User: What is the target, and where does the binder sit on it?

The target sequence is MSLIQRFEAEILDIKDLTPTVKYFKLSVPKTFTFKSGQFVGVYFLLGNEKKINRPYSIASQPNKKGFIELCIKRVNSGVGSNILHSLKNRDKLSIQGPLGGFTIRESSFKKDIIFIASGTGISTFKSMIPDILESGFKNKILLLKGFRDENEILYEKEFTILKKKYKNLKFYNILSQPIRGIPAYNIGYVQDFLDKYIPNDFNGDFYLCGLSGMINNVKDSLLKKGFNENQIFFERYD

The starting binder, a 69-residue minibinder, is MFTEEEQDFLQGYSPRQRMRLQLLLNGNPEDVEEYLSSDDDDDEDALSSEEAREELEDILREYRAFRAR

In silico complex, binder last:
């Protein structure tokens, strides 16, 4: 059982992943443990001594000790995300966790799994998918990743490397507003591609992560296709 | 630690709501009070301290009703 800890984390590395998304590597105590799919709370001290707390999903695998990784989109009106995007290496953050319960269900380990993400919701599956593959998961994994355009695609290199190593993983990007006119990608929203990618005889579990609009649309489409609520698991970011 | 049934129940809540409930149930009392002691009015998702306390009380009531079943 992981206990909730509060500690000061140091920023070890920052990288731009897209024009709006930054990667953060944060130090954590060696005793800090989590399950893939969990998140941390980040505390911010604002001007006038106001304090806020914001949840951010852990994008790194649980077997990585001494640090965690976050994937954070800058939202124009979002105070927490704007503060994070202004920080530098060696700046410190007050972190609390592990939090959340969106983890792979025990029954899912004996089934095929379809992961469906939009935007930075992919960071949760960046933690989950390598974690279960490296632990010996042998059933089929399909990942559908929804983004606005080519510049917003996250983790393409990482999932390409995983796909070369693990033959049971497939993944596809779906772009709603591709910049180039020539589709190397599926054009639309992830819910528009369920018929194309989900086998008619699929009898496994679905994991959804992203904005409520995507989650609601995908869930509604899956129910209309005859899947049951008890095989559809989700975490919204909003 | 949430069971799978509790995870199903909690799917209807936002990450911030789930964080608040989990901190209330399993957190340090000082952390819960610090989290609730300031207005969060500088963000599009912000709640005043009073609104956040009311929201958390409602969520806790719903959770307890779920657990009683």
């Amino acid at each position: 059982m992981s206990l909730i800890q509060r500690f000061e984390a140091e920023i070890l590395d920052i990288k731009d992943l897209t024009p709006t998304v930054k990667y953060f590597k944060l130090s954590v105590p060696k005793t800090f443990t989590f399950k893939s799919g969990q998140f941390v709370g980040v505390y911010f001290l604002l001007g006038n001594e106001k304090k806020i707390n914001r949840p951010y999903s852990i994008a790194s695998q649980p077997n990585k000790k001494g640090f965690i990784e976050l994937c954070i989109k800058r939202v124009n009106s979002g105070v927490g995300s704007n503060i994070l995007h202004s920080l530098k290496n060696r700046d410190k953050l007050s972190i609390q966790g592990p939090l959340g319960g969106f983890t792979i269900r025990e029954s899912s380990f004996k089934k095929d799994i379809i992961f469906i993400a939009s935007g930075t919701g992919i960071s949760t599956f960046k933690s989950m998918i390598p974690d279960i593959l490296e632990s010996g998961f042998k059933n089929k994994i399909l990942l559908l990743k929804g983004f606005r355009d080519e510049n917003e695609i996250l983790y393409e290199k990482e999932f390409t490397i995983l796909k070369k190593k693990y033959k049971n993983l497939k993944f596809y990007n779906i772009l709603s507003q591709p910049i180039r006119g020539i589709p190397a990608y599926n054009i639309g929203y992830v819910q528009d591609f369920l018929d194309k990618y989900i086998p008619n005889d699929f009898n496994g579990d679905f994991y959804l992560c992203g904005l409520s609009g995507m989650i609601n649309n995908v869930k509604d489409s899956l129910l209309k296709k005859g899947f049951n609520e008890n095989q559809i698991f989700f975490e919204r970011y909003d | 630690m949430f069971t799978e049934e509790e995870q199903d129940f909690l799917q209807g809540y936002s990450p911030r709501q789930r964080m608040r409930l989990q901190l209330l149930l399993n957190g340090n009392p000082e952390d819960v009070e610090e989290y609730l002691s300031s207005d969060d009015d500088d963000d599009e998702d912000a709640l005043s301290s009073e609104e956040a306390r009311e929201e958390l009380e409602d969520i806790l009531r719903e959770y307890r009703a779920f657990r009683a079943r």

Advisor: The target is an FAD-binding FR-type domain-containing protein from Candidatus Pacearchaeota. Its site spans strands carrying R6, F39, Y43, K50 to P55, Q96 and F233 to R236, plus loop residues I4, L99 to G101 and R105. Every structure and outcome here is a model's prediction, presumably sensible but never measured.

User: What does the binder mutant Q17E/M19I do?

Advisor: Binder Q17 has no lasting contact, while M19 lies against target F39, N53, R54, P55 and L99. The predicted effect is strongly negative, and no reliable complex emerges. Branched isoleucine may fit poorly where flexible methionine sits, though the added charge could also matter.

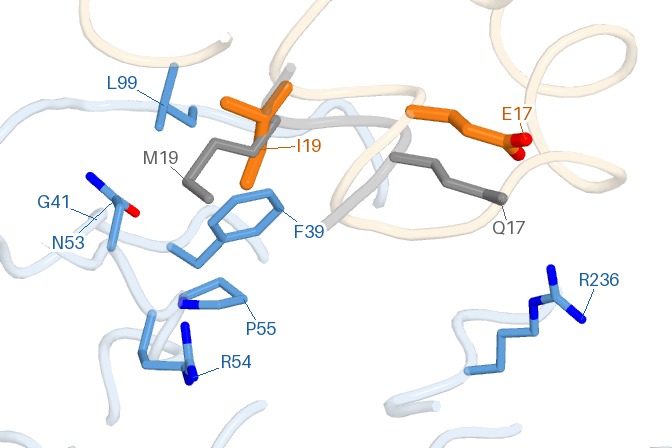
Q17E/M19I near target F39, P55 and L99, with old side chains gray, new ones orange and target residues blue. Throughout, dashed lines are the polar contacts of just the one model drawn; the text follows the consensus of the predictions, so the two can differ.

User: What about E4Q/Q11V/E34Y?

Advisor: Binder E4 touches target R105 and E106, Q11 hydrogen-bonds to the target's F234 backbone, and E34 pairs with target R6 and K51. This mutant ranks far worse. Y34 meets target Y43, K51 and N53, but those hydrogen bonds and salt bridges vanish, and binder Q7 loses its bonds too. The new packing apparently cannot replace them.

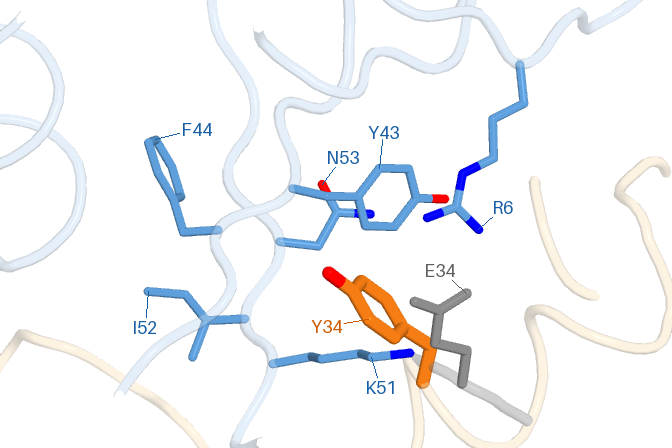
E34Y with target R6, Y43, K51 and N53.

User: And D8T/N28L?

Advisor: Binder D8 forms a salt bridge with target R105, and N28 has no regular partner. The modelled interface improves, making this the incumbent. T8 hydrogen-bonds to target R105, while L28 and binder N26 settle against target I4. Covering that hydrophobic side chain plausibly helps, although the substitutions are not tested separately.

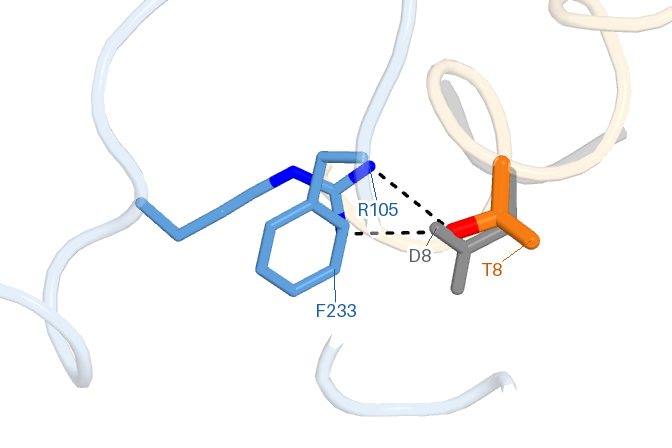
D8T beside target R105 and F233.

User: How does P15W/Q22L/L28Y fare?

Advisor: Binder P15 rests on target P55, R236 and Y237, Q22 hydrogen-bonds to the target's G100 backbone, and L28 covers target I4. The combination is predicted to be severely damaging, with no trustworthy placement of the binder. Crowding by the rings or loss of glutamine's bond could be responsible.

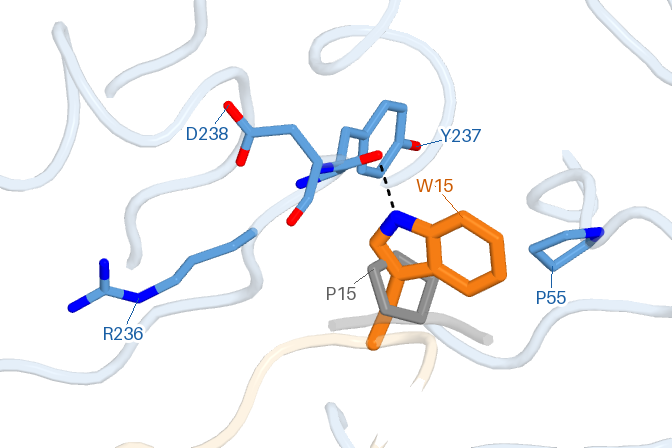
P15W near target P55, R236 and Y237.

User: What happens with S14T/M19W?

Advisor: Binder S14 grazes target R236 and D238, and M19 occupies the patch around target F39 and L99. The mutant ranks far below the incumbent. T14 remains peripheral, while W19 additionally reaches target G41 and Y43 and hydrogen-bonds to Q96. Binder P15, R16 and L23 each lose some packing, but the contacts do not clearly explain so large a drop.

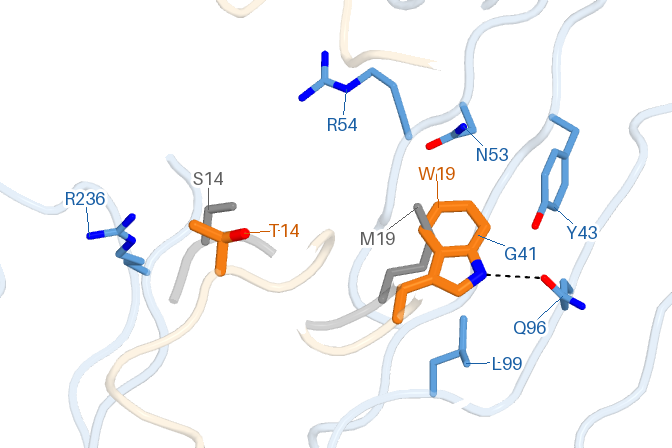
S14T/M19W with target G41, Y43, Q96 and R236.

User: And N26S/E62K?

Advisor: Binder N26 leans on target I4, and E62 has no stable contact. The pair is predicted to be tolerated, with no clear gain, so the incumbent stays. S26 only brushes target M1 and I4, and K62 finds no partner, suggesting neither position contributes much.

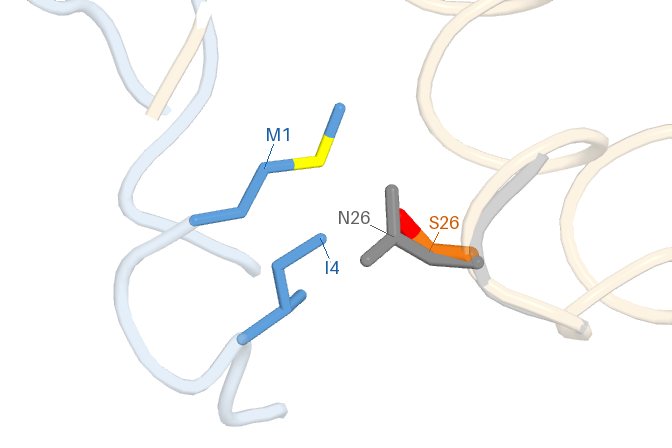
N26S beside target M1 and I4.

User: What does M19L/L23F do?

Advisor: Binder M19 and L23 both contact target L99, with M19 extending toward F39 and P55. The modelled interface deteriorates sharply. L19 keeps methionine's partners, but F23 shifts to target N53 and Q96, and binder D31 loses its hydrogen bonds to both. The ring may intrude on a polar network.

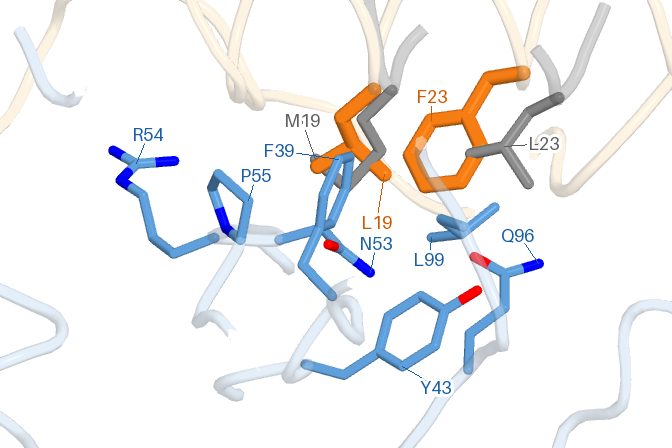
M19L/L23F among target F39, N53, Q96 and L99.

User: What about R18Y/L23Q/D40R?

Advisor: Binder R18 pairs with target E235, L23 touches target L99, and D40 skims target R54. The ranking hardly changes, and the incumbent stands. Y18 lies against target F39 and G100 and hydrogen-bonds to E235 and the G101 backbone. Q23 bonds to target Q96, while R40 stays marginal. New contacts may simply offset lost ones.

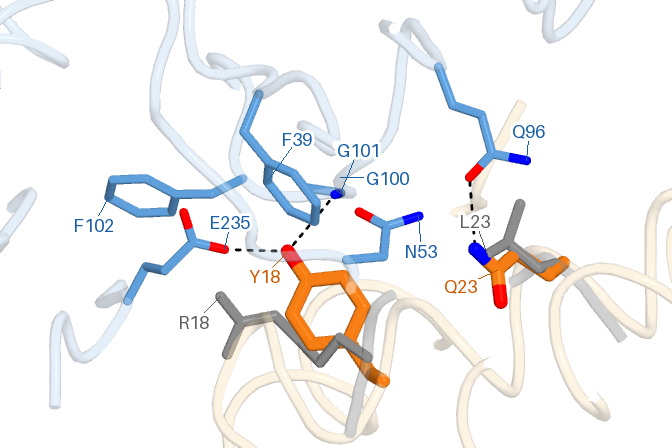
R18Y/L23Q with target F39, Q96, G101 and E235.

User: How does G12E/D31I compare?

Advisor: Binder G12 scarcely reaches target R236, whereas D31 has a salt bridge with target R6 and hydrogen bonds with N53 and Q96. The predicted effect is negative. E12 gains a salt bridge with target K219, but I31 merely rests against target R6. Removing a well-connected carboxylate probably outweighs the gain.

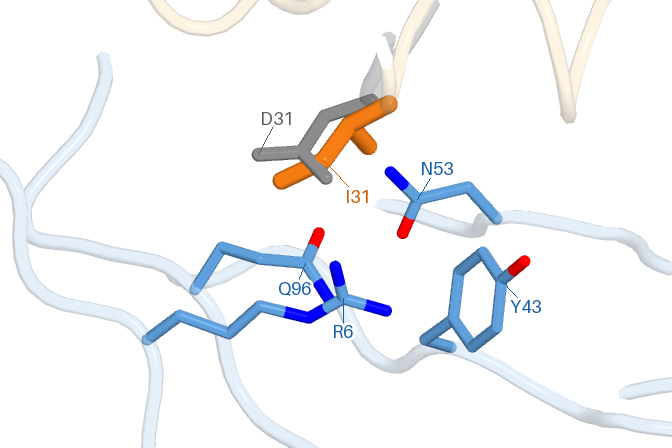
D31I with target R6, Y43, N53 and Q96.

User: And S37Y/S38N?

Advisor: Binder S37 and S38 only graze target K50 and R54, respectively. This mutant ranks worse. Neither new side chain finds a firm partner, and binder D31 and Y35 lose hydrogen bonds to target N53 and R6. The larger residues may unsettle this end of the helix.

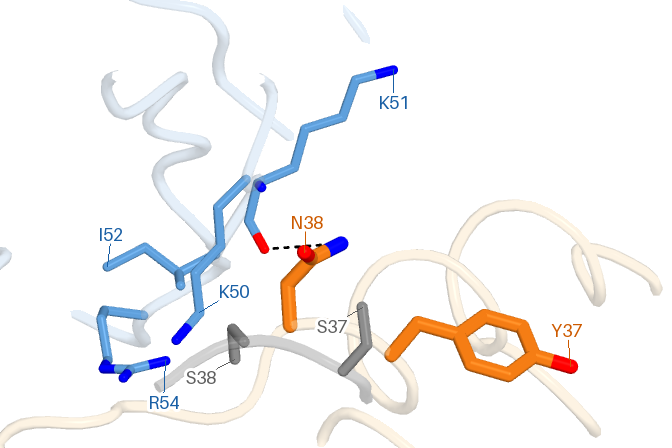
S37Y/S38N near target K50, I52 and R54.

User: What comes of Q11T/L28N?

Advisor: Binder Q11 hydrogen-bonds to the target's F234 backbone, and L28 sits on target I4. The predicted effect is heavily negative. T11 still touches target F234 but, like valine earlier, loses the bond, presumably being too short. Binder N28 and N26 both leave target I4, so two separate regions suffer.

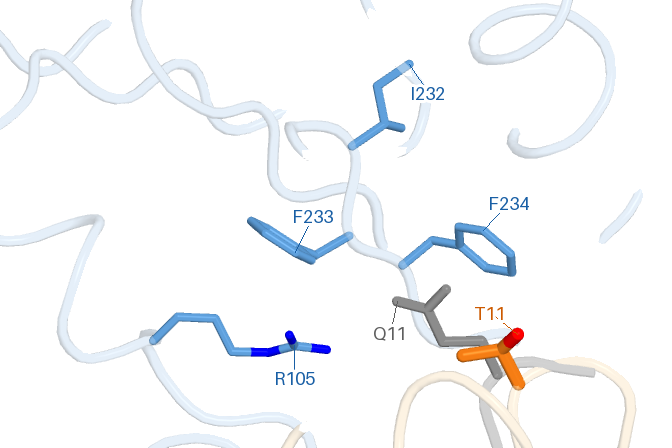
Q11T beside target R105, F233 and F234.

User: What about E4R/M19I/L23I?

Advisor: Binder E4 engages target R105 and E106, while M19 and L23 adjoin target L99. The mutant ranks much worse and has no dependable binding pose. M19I again accompanies that result, though arginine could also be repelled by target R105.

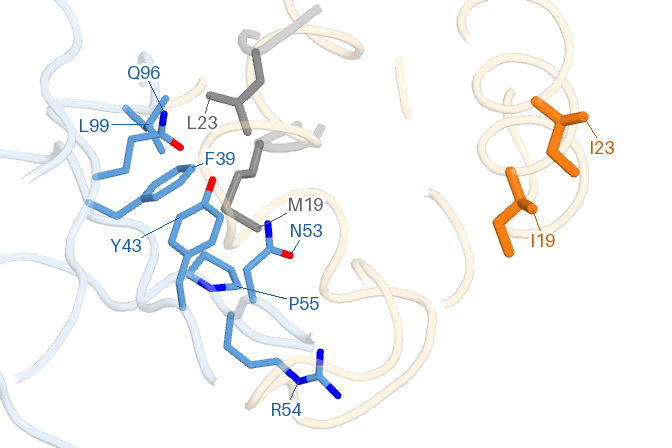
M19I/L23I laid onto the incumbent's pose, near target F39, N53 and L99.

User: And Q7A/L23Q/D39N?

Advisor: Binder Q7 hydrogen-bonds to target G101, T103 and R105, L23 contacts target L99, and D39 pairs with target K50. These substitutions are predicted to be damaging. Q23 bonds to target Q96, but A7 cannot replace glutamine's bonds and N39 loses the salt bridge. Since L23Q appears in a tolerated mutant, the other two are likelier causes.

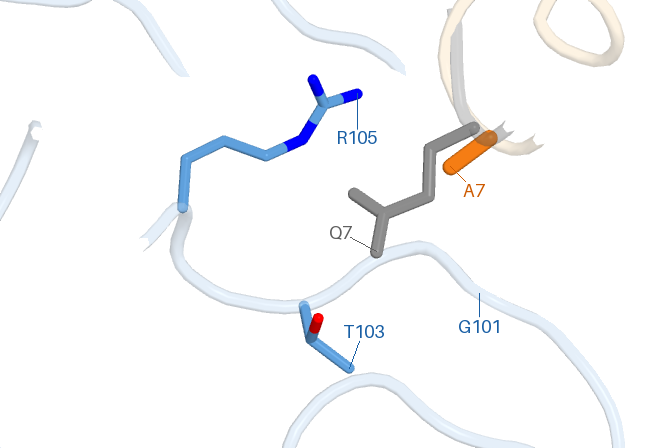
Q7A with target G101, T103 and R105.

User: How does S14T/Y35F do?

Advisor: Binder S14 skims target R236 and D238. Binder Y35 hydrogen-bonds to target R6 and lies across Y43 and K51 to N53. The modelled interface deteriorates. F35 loses target R6 and K51, while T14 adds nothing. As in the other S14T mutant, binder P15 leaves target Y237, so threonine may displace the neighbouring helix.

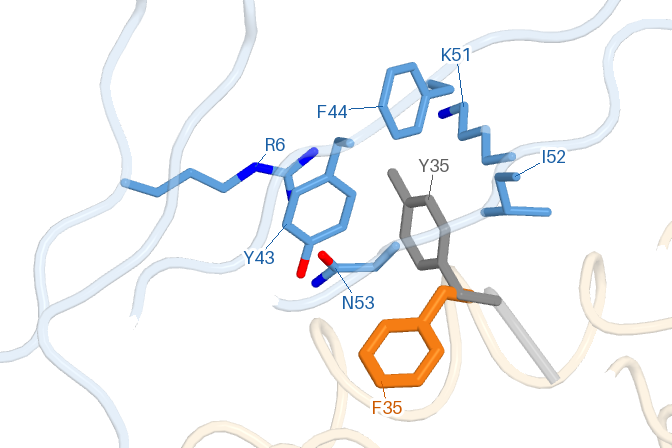
Y35F with target R6, Y43, K51 and N53.

User: What does R18I/M19W/Y35I do?

Advisor: Binder R18 pairs with target E235, M19 covers the target's F39 patch, and Y35 spans target R6, Y43 and N53. The combination is predicted to be advantageous and becomes the incumbent, retaining D8T/N28L. I18 meets target F39, W19 extends to target G41, Y43 and Q96, and I35 keeps target Y43 and N53.

W19 has the same partners in the much poorer S14T/M19W, so context matters. Smaller neighbours may accommodate its ring, or the absence of S14T may help; no substitution earns the credit alone.

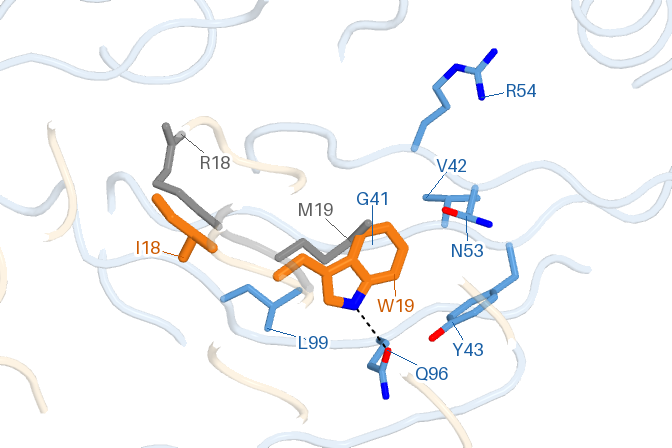
R18I/M19W with target G41, Y43, Q96 and L99.

User: And L23Q/L28V/D42S?

Advisor: Binder L23 now touches target I4 and Q96, L28 also covers I4, and D42 pairs with target R54. The mutant falls far behind in the ranking. Q23 bonds to target Q96, but it and V28 leave I4, and S42 loses the salt bridge. Binder W19 also loses target F39, G41 and Y43, suggesting that the surrounding contacts help seat it.

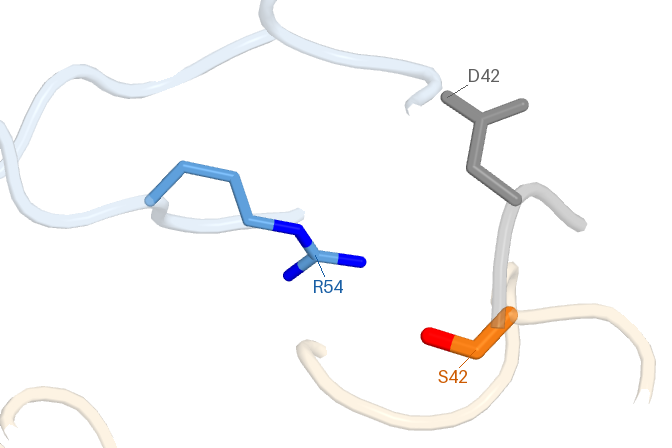
D42S near target R54, with the incumbent laid onto the mutant's pose.

User: What about Q11R/P15Q/Q22D?

Advisor: Binder Q11 bonds to target R105 and F234, P15 contacts target F39, P55 and E235, and Q22 bonds to target G100. This mutant ranks worse. R11 switches to the target's E229 and I232 backbone, Q15 adds bonds to target S57, E235 and R236, and D22 keeps glutamine's partners. Binder E4 and Q7 lose bonds to target S107 and the T103 backbone, so a shifted first helix may cancel the gains.

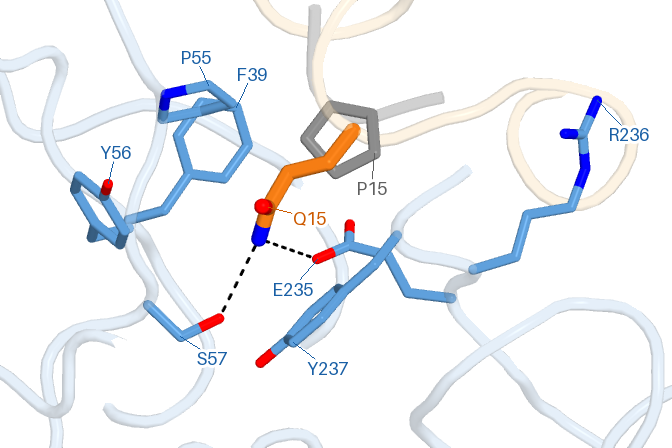
P15Q among target F39, P55, S57, E235 and R236.

User: How does P29E/E62K fare?

Advisor: Neither binder residue has a lasting target contact. The predicted effect is neutral, and the incumbent remains. Neither replacement finds a partner, which probably explains the tolerance.

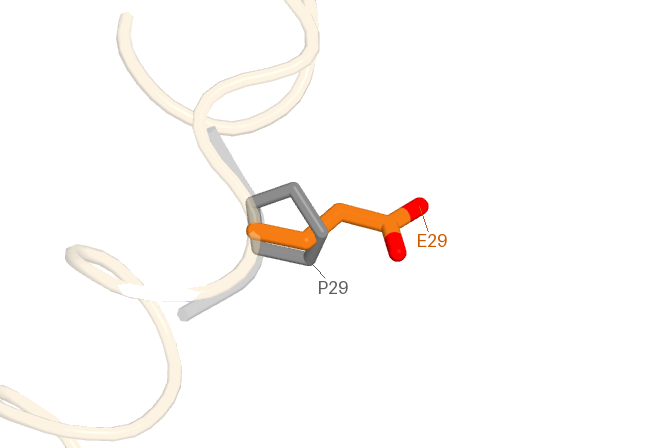
P29E, with no target residue close enough to be drawn.

User: Which design comes out best?

Advisor: The best is D8T/R18I/M19W/N28L/Y35I, which ranks far better than the start and has a confidently predicted interface.

Its sequence is MFTEEEQTFLQGYSPRQIWRLQLLLNGLPEDVEEILSSDDDDDEDALSSEEAREELEDILREYRAFRAR

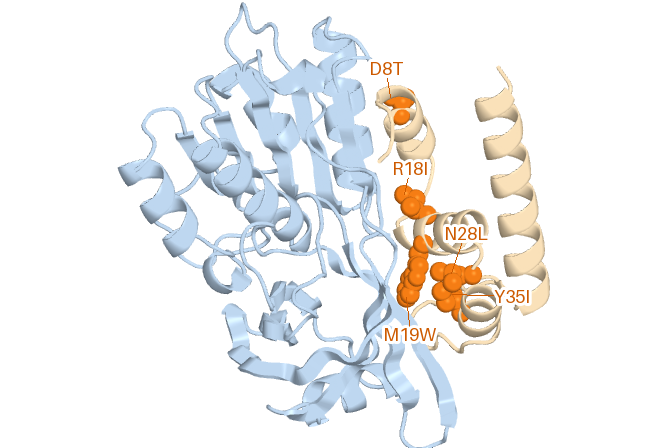
The final complex, with the target pale blue, the binder pale orange and side chains differing from the start as orange spheres.

User: What does this target want from a binder?

Advisor: The predictions favor a hydrophobic centre with polar anchors around it, though every mutant combines substitutions, so individual roles are inferred. Binder W19, accompanied by I18 and I35, covers target F39, Y43, P55 and L99, with P15 alongside. Leucines at binder positions 23 and 28 cover target I4.

Around these, the predictions favor binder Q7, Q11 and Q22, whose amides reach the target backbone at G101, F234 and G100, with E4 and T8 beside target R105. Acidic binder residues suit the basic flank: D31 and E34 at target R6, D42 at R54, and D39 near K50.

The predictions disfavor short side chains at binder positions 7 and 11, a hydrophobic residue at 31, and replacing L28. Mutants with T14, isoleucine or leucine at 19, or larger residues at 15, 37 and 38 also rank worse. Binder positions 26, 29 and 62 appear permissive, and extra contacts seem of little use when they disturb existing anchors.